# A nanobody against the strand-and-helix face of a DNA repair protein

The surface this nanobody covers combines β-strands, neighboring loops and a helical stretch bearing both acidic and aromatic side chains. It belongs to a DNA repair protein from Hyphomicrobiales.

Target sequence: MKHEGYIAEVSYEDGDALMNGVVVNARGTLHFAGRDIDDLRRAFAETIDDYREWCKDRGVEPEKPYSGTLSLRIPPELHKRVAEQAAKAGESINQFIAARLADVA

Starting nanobody: QVQLVESGGGLVQPGGRLRLSCAASGFDFRGNAMQWYRQSPGTERELVAAIQFGGRSTDYGDSVKGRFTISRDNAKTTVYLEMNSLKPEDTATYYCSAFVEYETYWGRGTQVTVSS

Predicted starting complex, target first:
Amino acid sequence: MKHEGYIAEVSYEDGDALMNGVVVNARGTLHFAGRDIDDLRRAFAETIDDYREWCKDRGVEPEKPYSGTLSLRIPPELHKRVAEQAAKAGESINQFIAARLADVA
Amino acid sequence: QVQLVESGGGLVQPGGRLRLSCAASGFDFRGNAMQWYRQSPGTERELVAAIQFGGRSTDYGDSVKGRFTISRDNAKTTVYLEMNSLKPEDTATYYCSAFVEYETYWGRGTQVTVSS
């Protein structure tokens, strides 16, 4: 479930009165609940709006959602080696780098 | 560790009022929606009330709507249930709950008994 760049994972067990949503792409905990999927979507939007208002009232910048995009500055020689290794593996440079970062993270 | 401690239950006459409290600790209370449930012997737990992060979005079970009010105090990490116009049918153990790290946590409950 997505709202304004935030991504929430939906959880529901059969027999539960409420569905649960947990934001997965921001620091800190944001959890919301609703009786059905439409109610859960409204709760999501309201929770993000309330979070932003709460931050504004405190003079704190709200955490932006992690987009999965970042910029790197690396030596030209390393850039060439990474590009050559990605090509040998049949992967894009992004795929190759992402796999290596996943191993160390 | 997650802890939820309900209090404020008791014996009250029909038409009476009670205020329940649920003290919470061991998780990011502000970041969570909170709920009250109740259960009578031989029945399933039923949702009584729910409150979202900001405190402005609330929901109620049909049988308590207009009589019960849920609220929260984020500074005290406490959720409340104000119960008015109590009926014998409201007799139950009342539980507060939270969804933390993909698991539902329950308190031990507080007994509310509405009887003449």

All structures and binding changes here are computed, not measured. Numbering is sequential along each chain and follows no antibody scheme. Each step makes substitutions in the working design, the best nanobody so far, and is compared with it.

## Step 1: Phenylalanine 99 to serine

The calculation strongly disfavors this substitution. In CDR3, Phe99 rests against the target's strand residues Ser11, Asn20, Val22 and His31. With serine no reliable pose emerges, probably because a small polar group cannot cover that patch. The starting design stays.

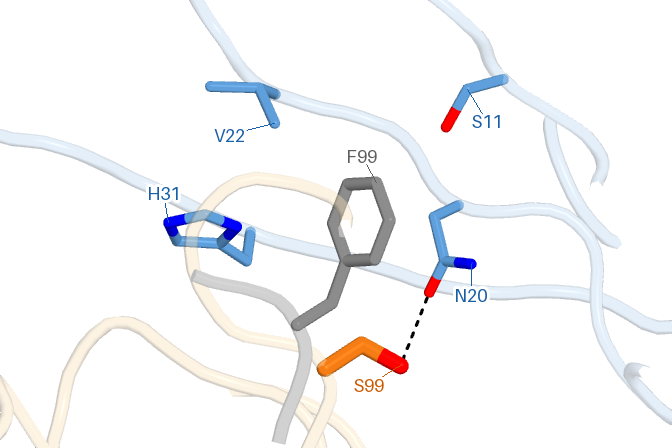
Phenylalanine 99 (gray, old) to serine (orange, new), with target Ser11, Asn20, Val22 and His31 in blue. These views use one predicted model apiece and draw its polar contacts as dashes; only those that persist from model to model count as bonds in the text.

## Step 2: Serine 57 to arginine, phenylalanine 99 to valine

The pair greatly underperforms in silico and is dropped. It removes both the CDR3 ring and the CDR2 serine that hydrogen-bonds to target Glu46. No dependable pose results, and the two effects cannot be separated.

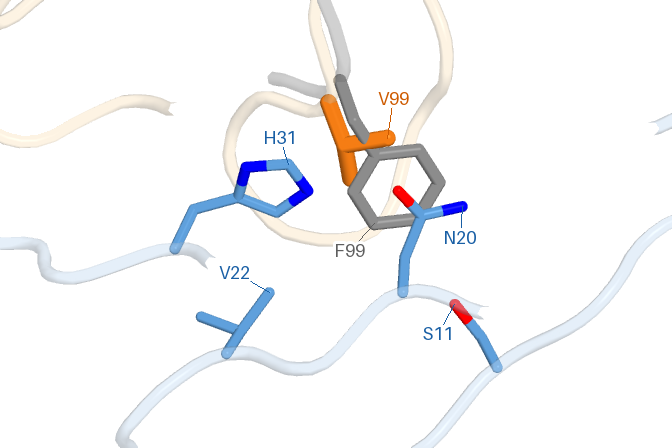
Phenylalanine 99 to valine, with target Ser11, Asn20, Val22 and His31.

## Step 3: Arginine 30 to tyrosine, asparagine 32 to tyrosine

This CDR1 pair is favored by the calculation and enters the working design. Binder Tyr30 still lies against target Trp54, without the arginine's positive charge near target Arg58. Binder Tyr32 keeps contact with target His31 and adds Thr29, while binder Arg56 gains a salt bridge to target Glu46. Reduced repulsion and broader packing may both contribute.

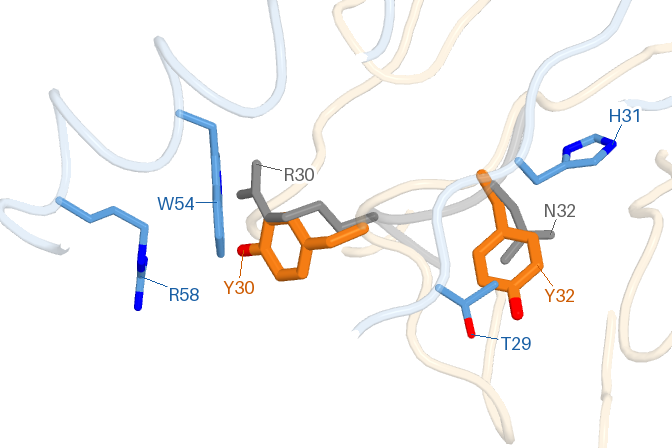
Arginine 30 and asparagine 32 to tyrosine, with target Thr29, His31, Trp54 and Arg58.

## Step 4: Aspartate 59 to glutamate, phenylalanine 99 to aspartate

Heavily disfavored by the calculation, this variant is discarded. Binder Asp59 forms a salt bridge with target Arg35, but without a trustworthy pose glutamate cannot be judged. Replacing the CDR3 ring with a charge is a plausible cause.

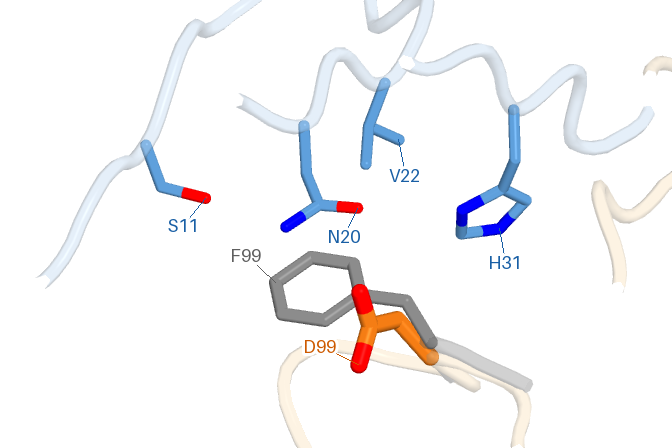
Phenylalanine 99 to aspartate, with target Ser11, Asn20, Val22 and His31.

## Step 5: Glutamine 52 to histidine, arginine 56 to lysine

The working design far outperforms this variant in silico. Binder Gln52 hydrogen-bonds to the backbone of target Ala33, whereas histidine leans on target Ala43. Binder Arg56 forms salt bridges with target Glu46 and Asp50, whereas lysine only grazes Asp50 and Glu53. Keeping the charge evidently does not keep the pairing.

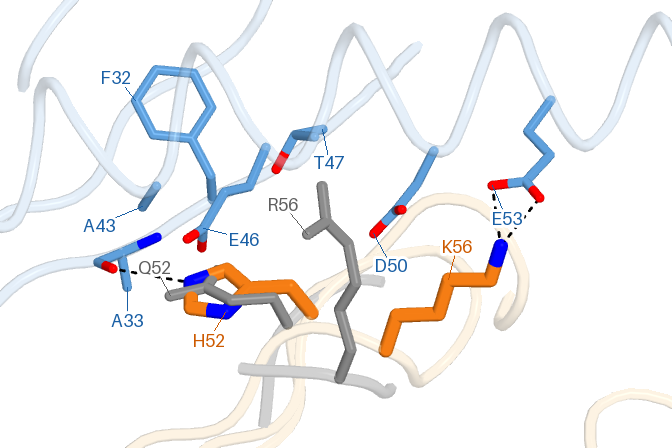
Glutamine 52 to histidine and arginine 56 to lysine, with target Ala33, Ala43, Glu46, Asp50 and Glu53.

## Step 6: Tyrosine 32 to histidine, phenylalanine 53 to leucine

This pair underperforms in silico and is not kept. The histidine hydrogen-bonds to target His31 but gives up Thr29. Binder Phe53 touches target Asp50, Tyr51 and Trp54, while leucine meets Thr47 and Asp50. Binder Ala33 also loses its backbone hydrogen bonds to target His31, which may account for the decline.

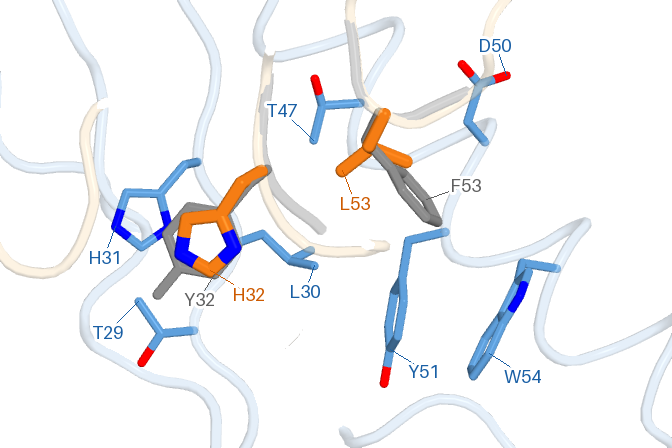
Tyrosine 32 to histidine and phenylalanine 53 to leucine, with target Thr29, His31, Thr47, Asp50, Tyr51 and Trp54.

## Step 7: Tyrosine 32 to asparagine, phenylalanine 53 to glutamine, phenylalanine 99 to methionine

The combination is sharply disfavored in silico and set aside. The asparagine scarcely reaches target His31, the glutamine trades the target's helical aromatics for a hydrogen bond to its Thr47 backbone, and the methionine retains only target Asn20 and His31. Thinner coverage of the strands is a likely cost.

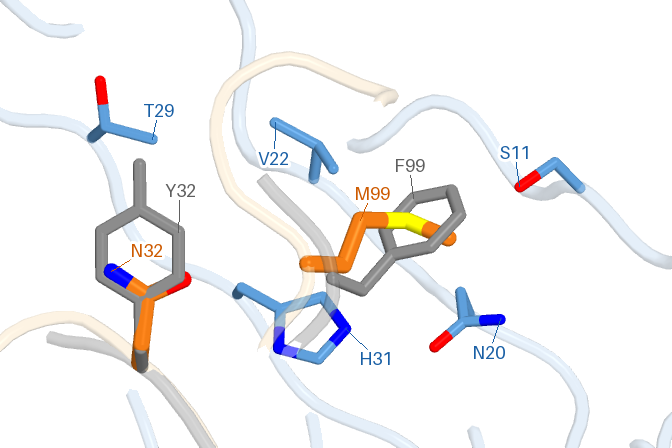
Tyrosine 32 to asparagine and phenylalanine 99 to methionine, with target Ser11, Asn20, Val22, Thr29 and His31.

## Step 8: Tyrosine 30 to leucine, glycine 31 to serine

In silico, this pair falls far below the working design. The leucine still touches target Trp54, and the serine adds a hydrogen bond to the backbone of target Thr29. However, binder Ala33 loses its backbone pairing with target His31, possibly outweighing the new bond.

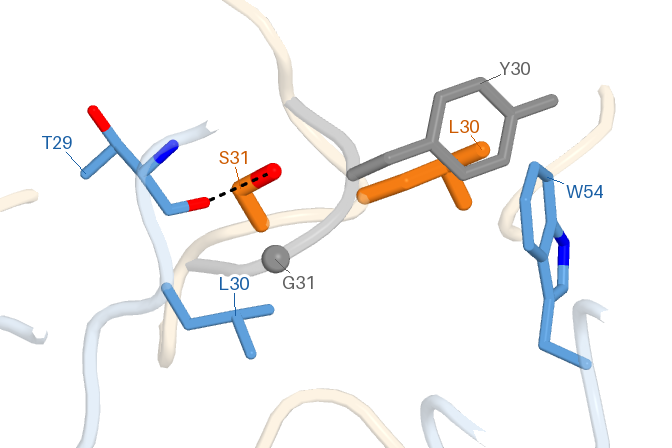
Tyrosine 30 to leucine and glycine 31 to serine, with target Thr29, Leu30 and Trp54.

## Step 9: Glycine 31 to phenylalanine

The calculation is essentially indifferent, so glycine stays. Phenylalanine preserves the backbone bond to target His31 and reaches target Leu30 and Trp54. Meanwhile binder Phe53 loses that tryptophan, and binder Arg56 its salt bridge to target Glu46. The two phenylalanines may compete for one surface.

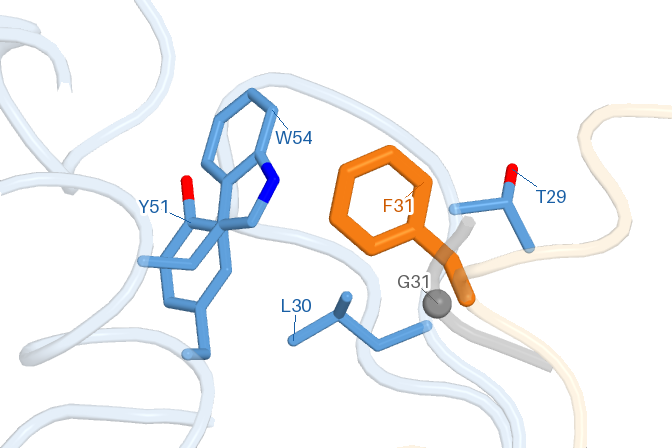
Glycine 31 to phenylalanine, with target Thr29, Leu30, Tyr51 and Trp54.

## Step 10: Tyrosine 30 to lysine, glycine 54 to phenylalanine, aspartate 59 to proline

This variant underperforms severely in silico and is dropped. The lysine maintains contact with target Trp54, but the proline forfeits the salt bridge to target Arg35. Binder Phe54 covers target Asp50, Tyr51 and Trp54, partly displacing binder Phe53, and binder Ala33 loses backbone pairing. Any of these changes could contribute.

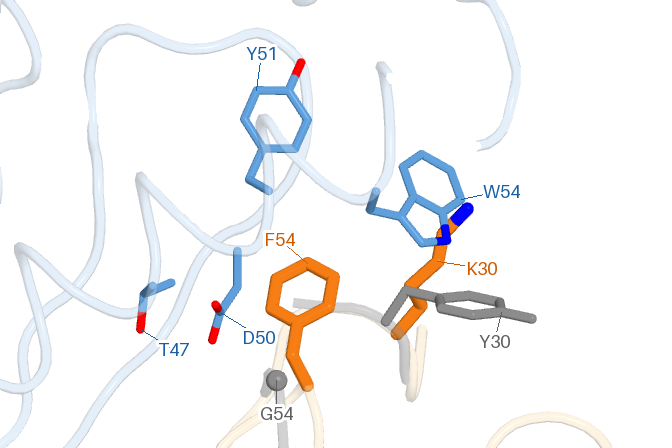
Tyrosine 30 to lysine and glycine 54 to phenylalanine, with target Thr47, Asp50, Tyr51 and Trp54.

## Step 11: Alanine 50 to phenylalanine

The computed result is about level, and alanine is retained. Where alanine only brushes target Leu18, the ring lies against target Leu18, Ala33 and Gly34. Lost packing between binder Asp59 and target Arg35 may offset this gain.

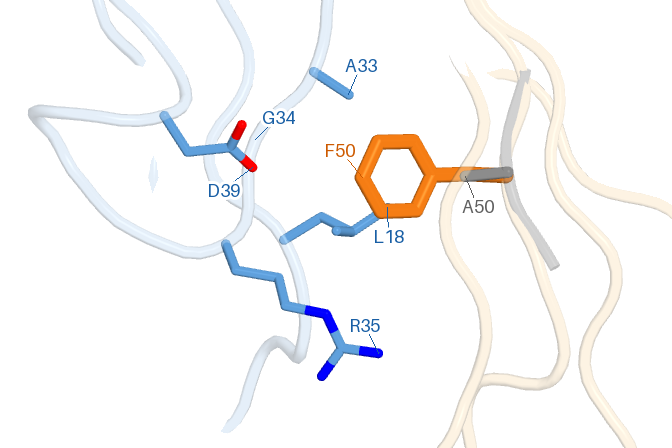
Alanine 50 to phenylalanine, with target Leu18, Ala33, Gly34, Arg35 and Asp39.

## Step 12: Tyrosine 30 to aspartate, alanine 50 to glycine, phenylalanine 99 to aspartate

The calculation strongly disfavors this set, which is discarded. No credible pose is found. Carboxylates replace the rings facing target Trp54 and Val22, where burying charge is presumably costly.

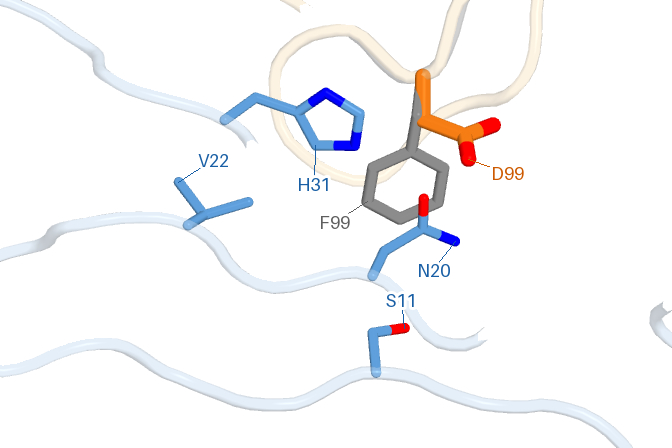
Phenylalanine 99 to aspartate, laid onto the earlier design's pose, with target Ser11, Asn20, Val22 and His31.

## Step 13: Phenylalanine 53 to alanine

Alanine outperforms phenylalanine in silico and is carried forward. The ring's contacts with target Asp50, Tyr51 and Trp54 give way to a faint touch on target His31, and binder Arg56 loses its salt bridge to target Glu46. These contacts do not explain the improvement.

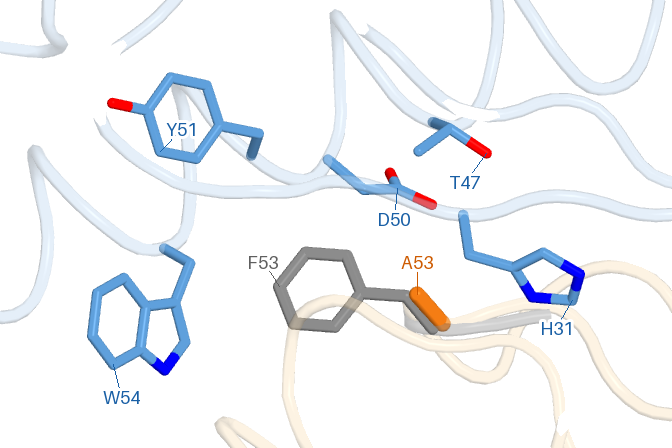
Phenylalanine 53 to alanine, with target His31, Thr47, Asp50, Tyr51 and Trp54.

## Step 14: Aspartate 28 to isoleucine, tyrosine 30 to serine, glycine 31 to phenylalanine

Favored by the calculation, all three join the working design. Binder Phe31 nestles against target Leu30, Tyr51 and Trp54, and binder Ser30 hydrogen-bonds to that tryptophan. Binder position 28 makes no lasting contact before or after, and binder Tyr32 releases target Thr29. Phe31 is neutral in step 9, so removing Phe53 may have made room for it, although the accompanying substitutions prevent assigning credit.

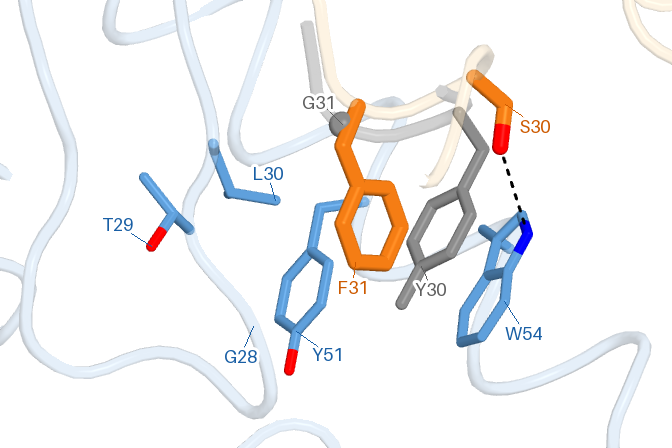
Tyrosine 30 to serine and glycine 31 to phenylalanine, with target Gly28, Thr29, Leu30, Tyr51 and Trp54.

## Step 15: Phenylalanine 31 to glycine, glycine 54 to valine

The pair underperforms by a wide margin in silico and is rejected. The valine reaches target Asp50 and Trp54, but the ring's packing disappears, along with binder Ser30's hydrogen bond and binder Ala33's backbone pairing. Bulk from CDR2 apparently cannot replace these CDR1 contacts.

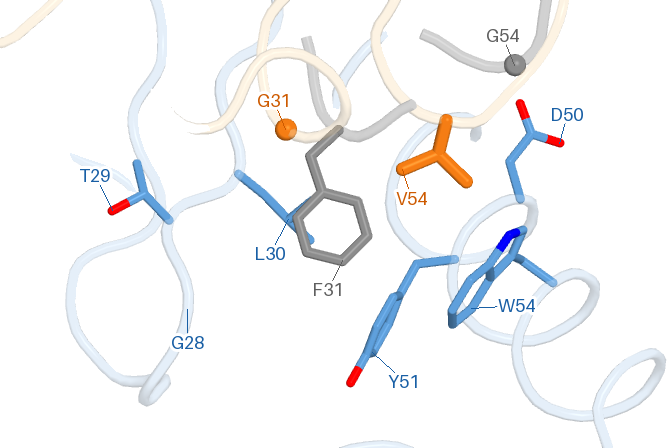
Phenylalanine 31 to glycine and glycine 54 to valine, with target Leu30, Asp50, Tyr51 and Trp54.

## Step 16: Phenylalanine 31 to methionine

Methionine is disfavored by the calculation, so phenylalanine remains. Both touch target Leu30, Tyr51 and Trp54, but with methionine binder Ser30 loses its bond to the tryptophan. A flat, rigid ring may organize this aromatic patch better than a flexible chain.

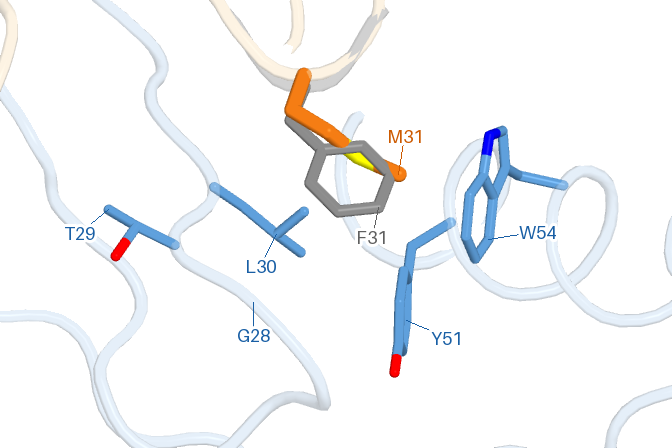
Phenylalanine 31 to methionine, with target Leu30, Tyr51 and Trp54.

## Step 17: Glycine 54 to tyrosine

Tyrosine fares far worse in silico, and glycine stays. Glycine merely skims target Asp50, whereas tyrosine spreads over target Leu30, Asp50, Tyr51 and Trp54. Binder Phe31 loses its aromatic partners and binder Ser30 its hydrogen bond. As in steps 10 and 15, a side chain here seems to intrude on a surface better served by other residues.

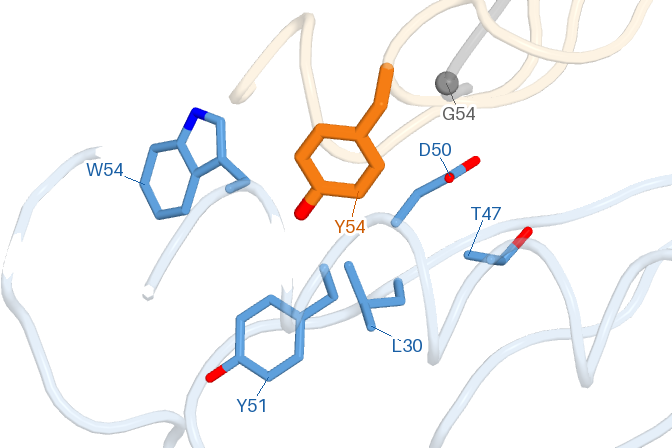
Glycine 54 to tyrosine, with target Leu30, Thr47, Asp50, Tyr51 and Trp54.

## Step 18: Glutamine 35 to alanine, phenylalanine 99 to histidine

The calculation disfavors this pair, and it is not adopted. The alanine nearly loses the glutamine's contact with target Leu18, while the histidine holds target Asn20 and His31 but misses Val22. Either loss of packing could be responsible.

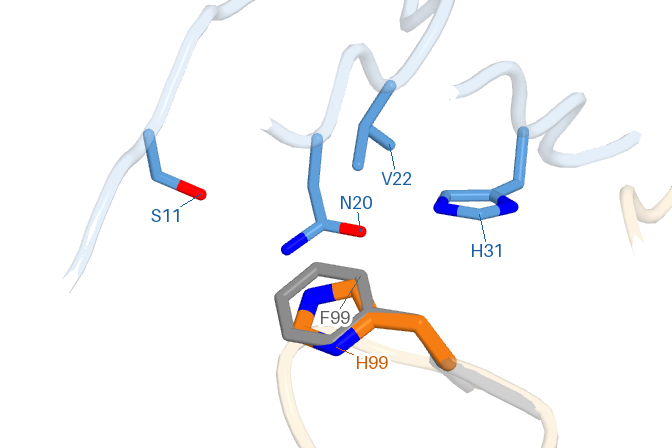
Phenylalanine 99 to histidine, with target Ser11, Asn20, Val22 and His31.

## The resulting design and what the target asks for

The best design comes from step 14 and far outperforms the start in silico. It differs by Ile28, Ser30, Phe31, Tyr32 and Ala53, and its interface is predicted with confidence.

Final nanobody: QVQLVESGGGLVQPGGRLRLSCAASGFIFSFYAMQWYRQSPGTERELVAAIQAGGRSTDYGDSVKGRFTISRDNAKTTVYLEMNSLKPEDTATYYCSAFVEYETYWGRGTQVTVSS

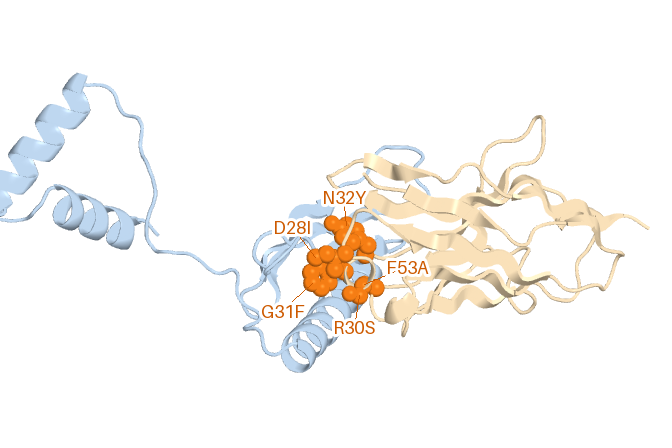
The final complex, with the target pale blue, the binder pale orange and side chains that differ from the start as orange spheres.

Along the strands, the predictions favor a binder whose backbone at positions 31 and 33 pairs with target His31, with binder Tyr32 alongside. They favor phenylalanine at binder position 99, covering target Asn20, Val22 and His31. Against target Leu30, Tyr51 and Trp54, they prefer an aromatic ring at binder position 31, accompanied by small residues: serine at 30, alanine at 53 and glycine at 54.

The favored designs also retain polar CDR2 contacts, though none is tested alone: binder Gln52 with the target's Ala33 backbone, and binder Arg56, Ser57 and Asp59 with target Asp50, Glu46 and Arg35, respectively.

The predictions argue against small or charged residues at binder position 99, bulk at 54, and changes that loosen the backbone pairing. Added contact brings no predicted benefit here when it displaces a well-placed neighbor.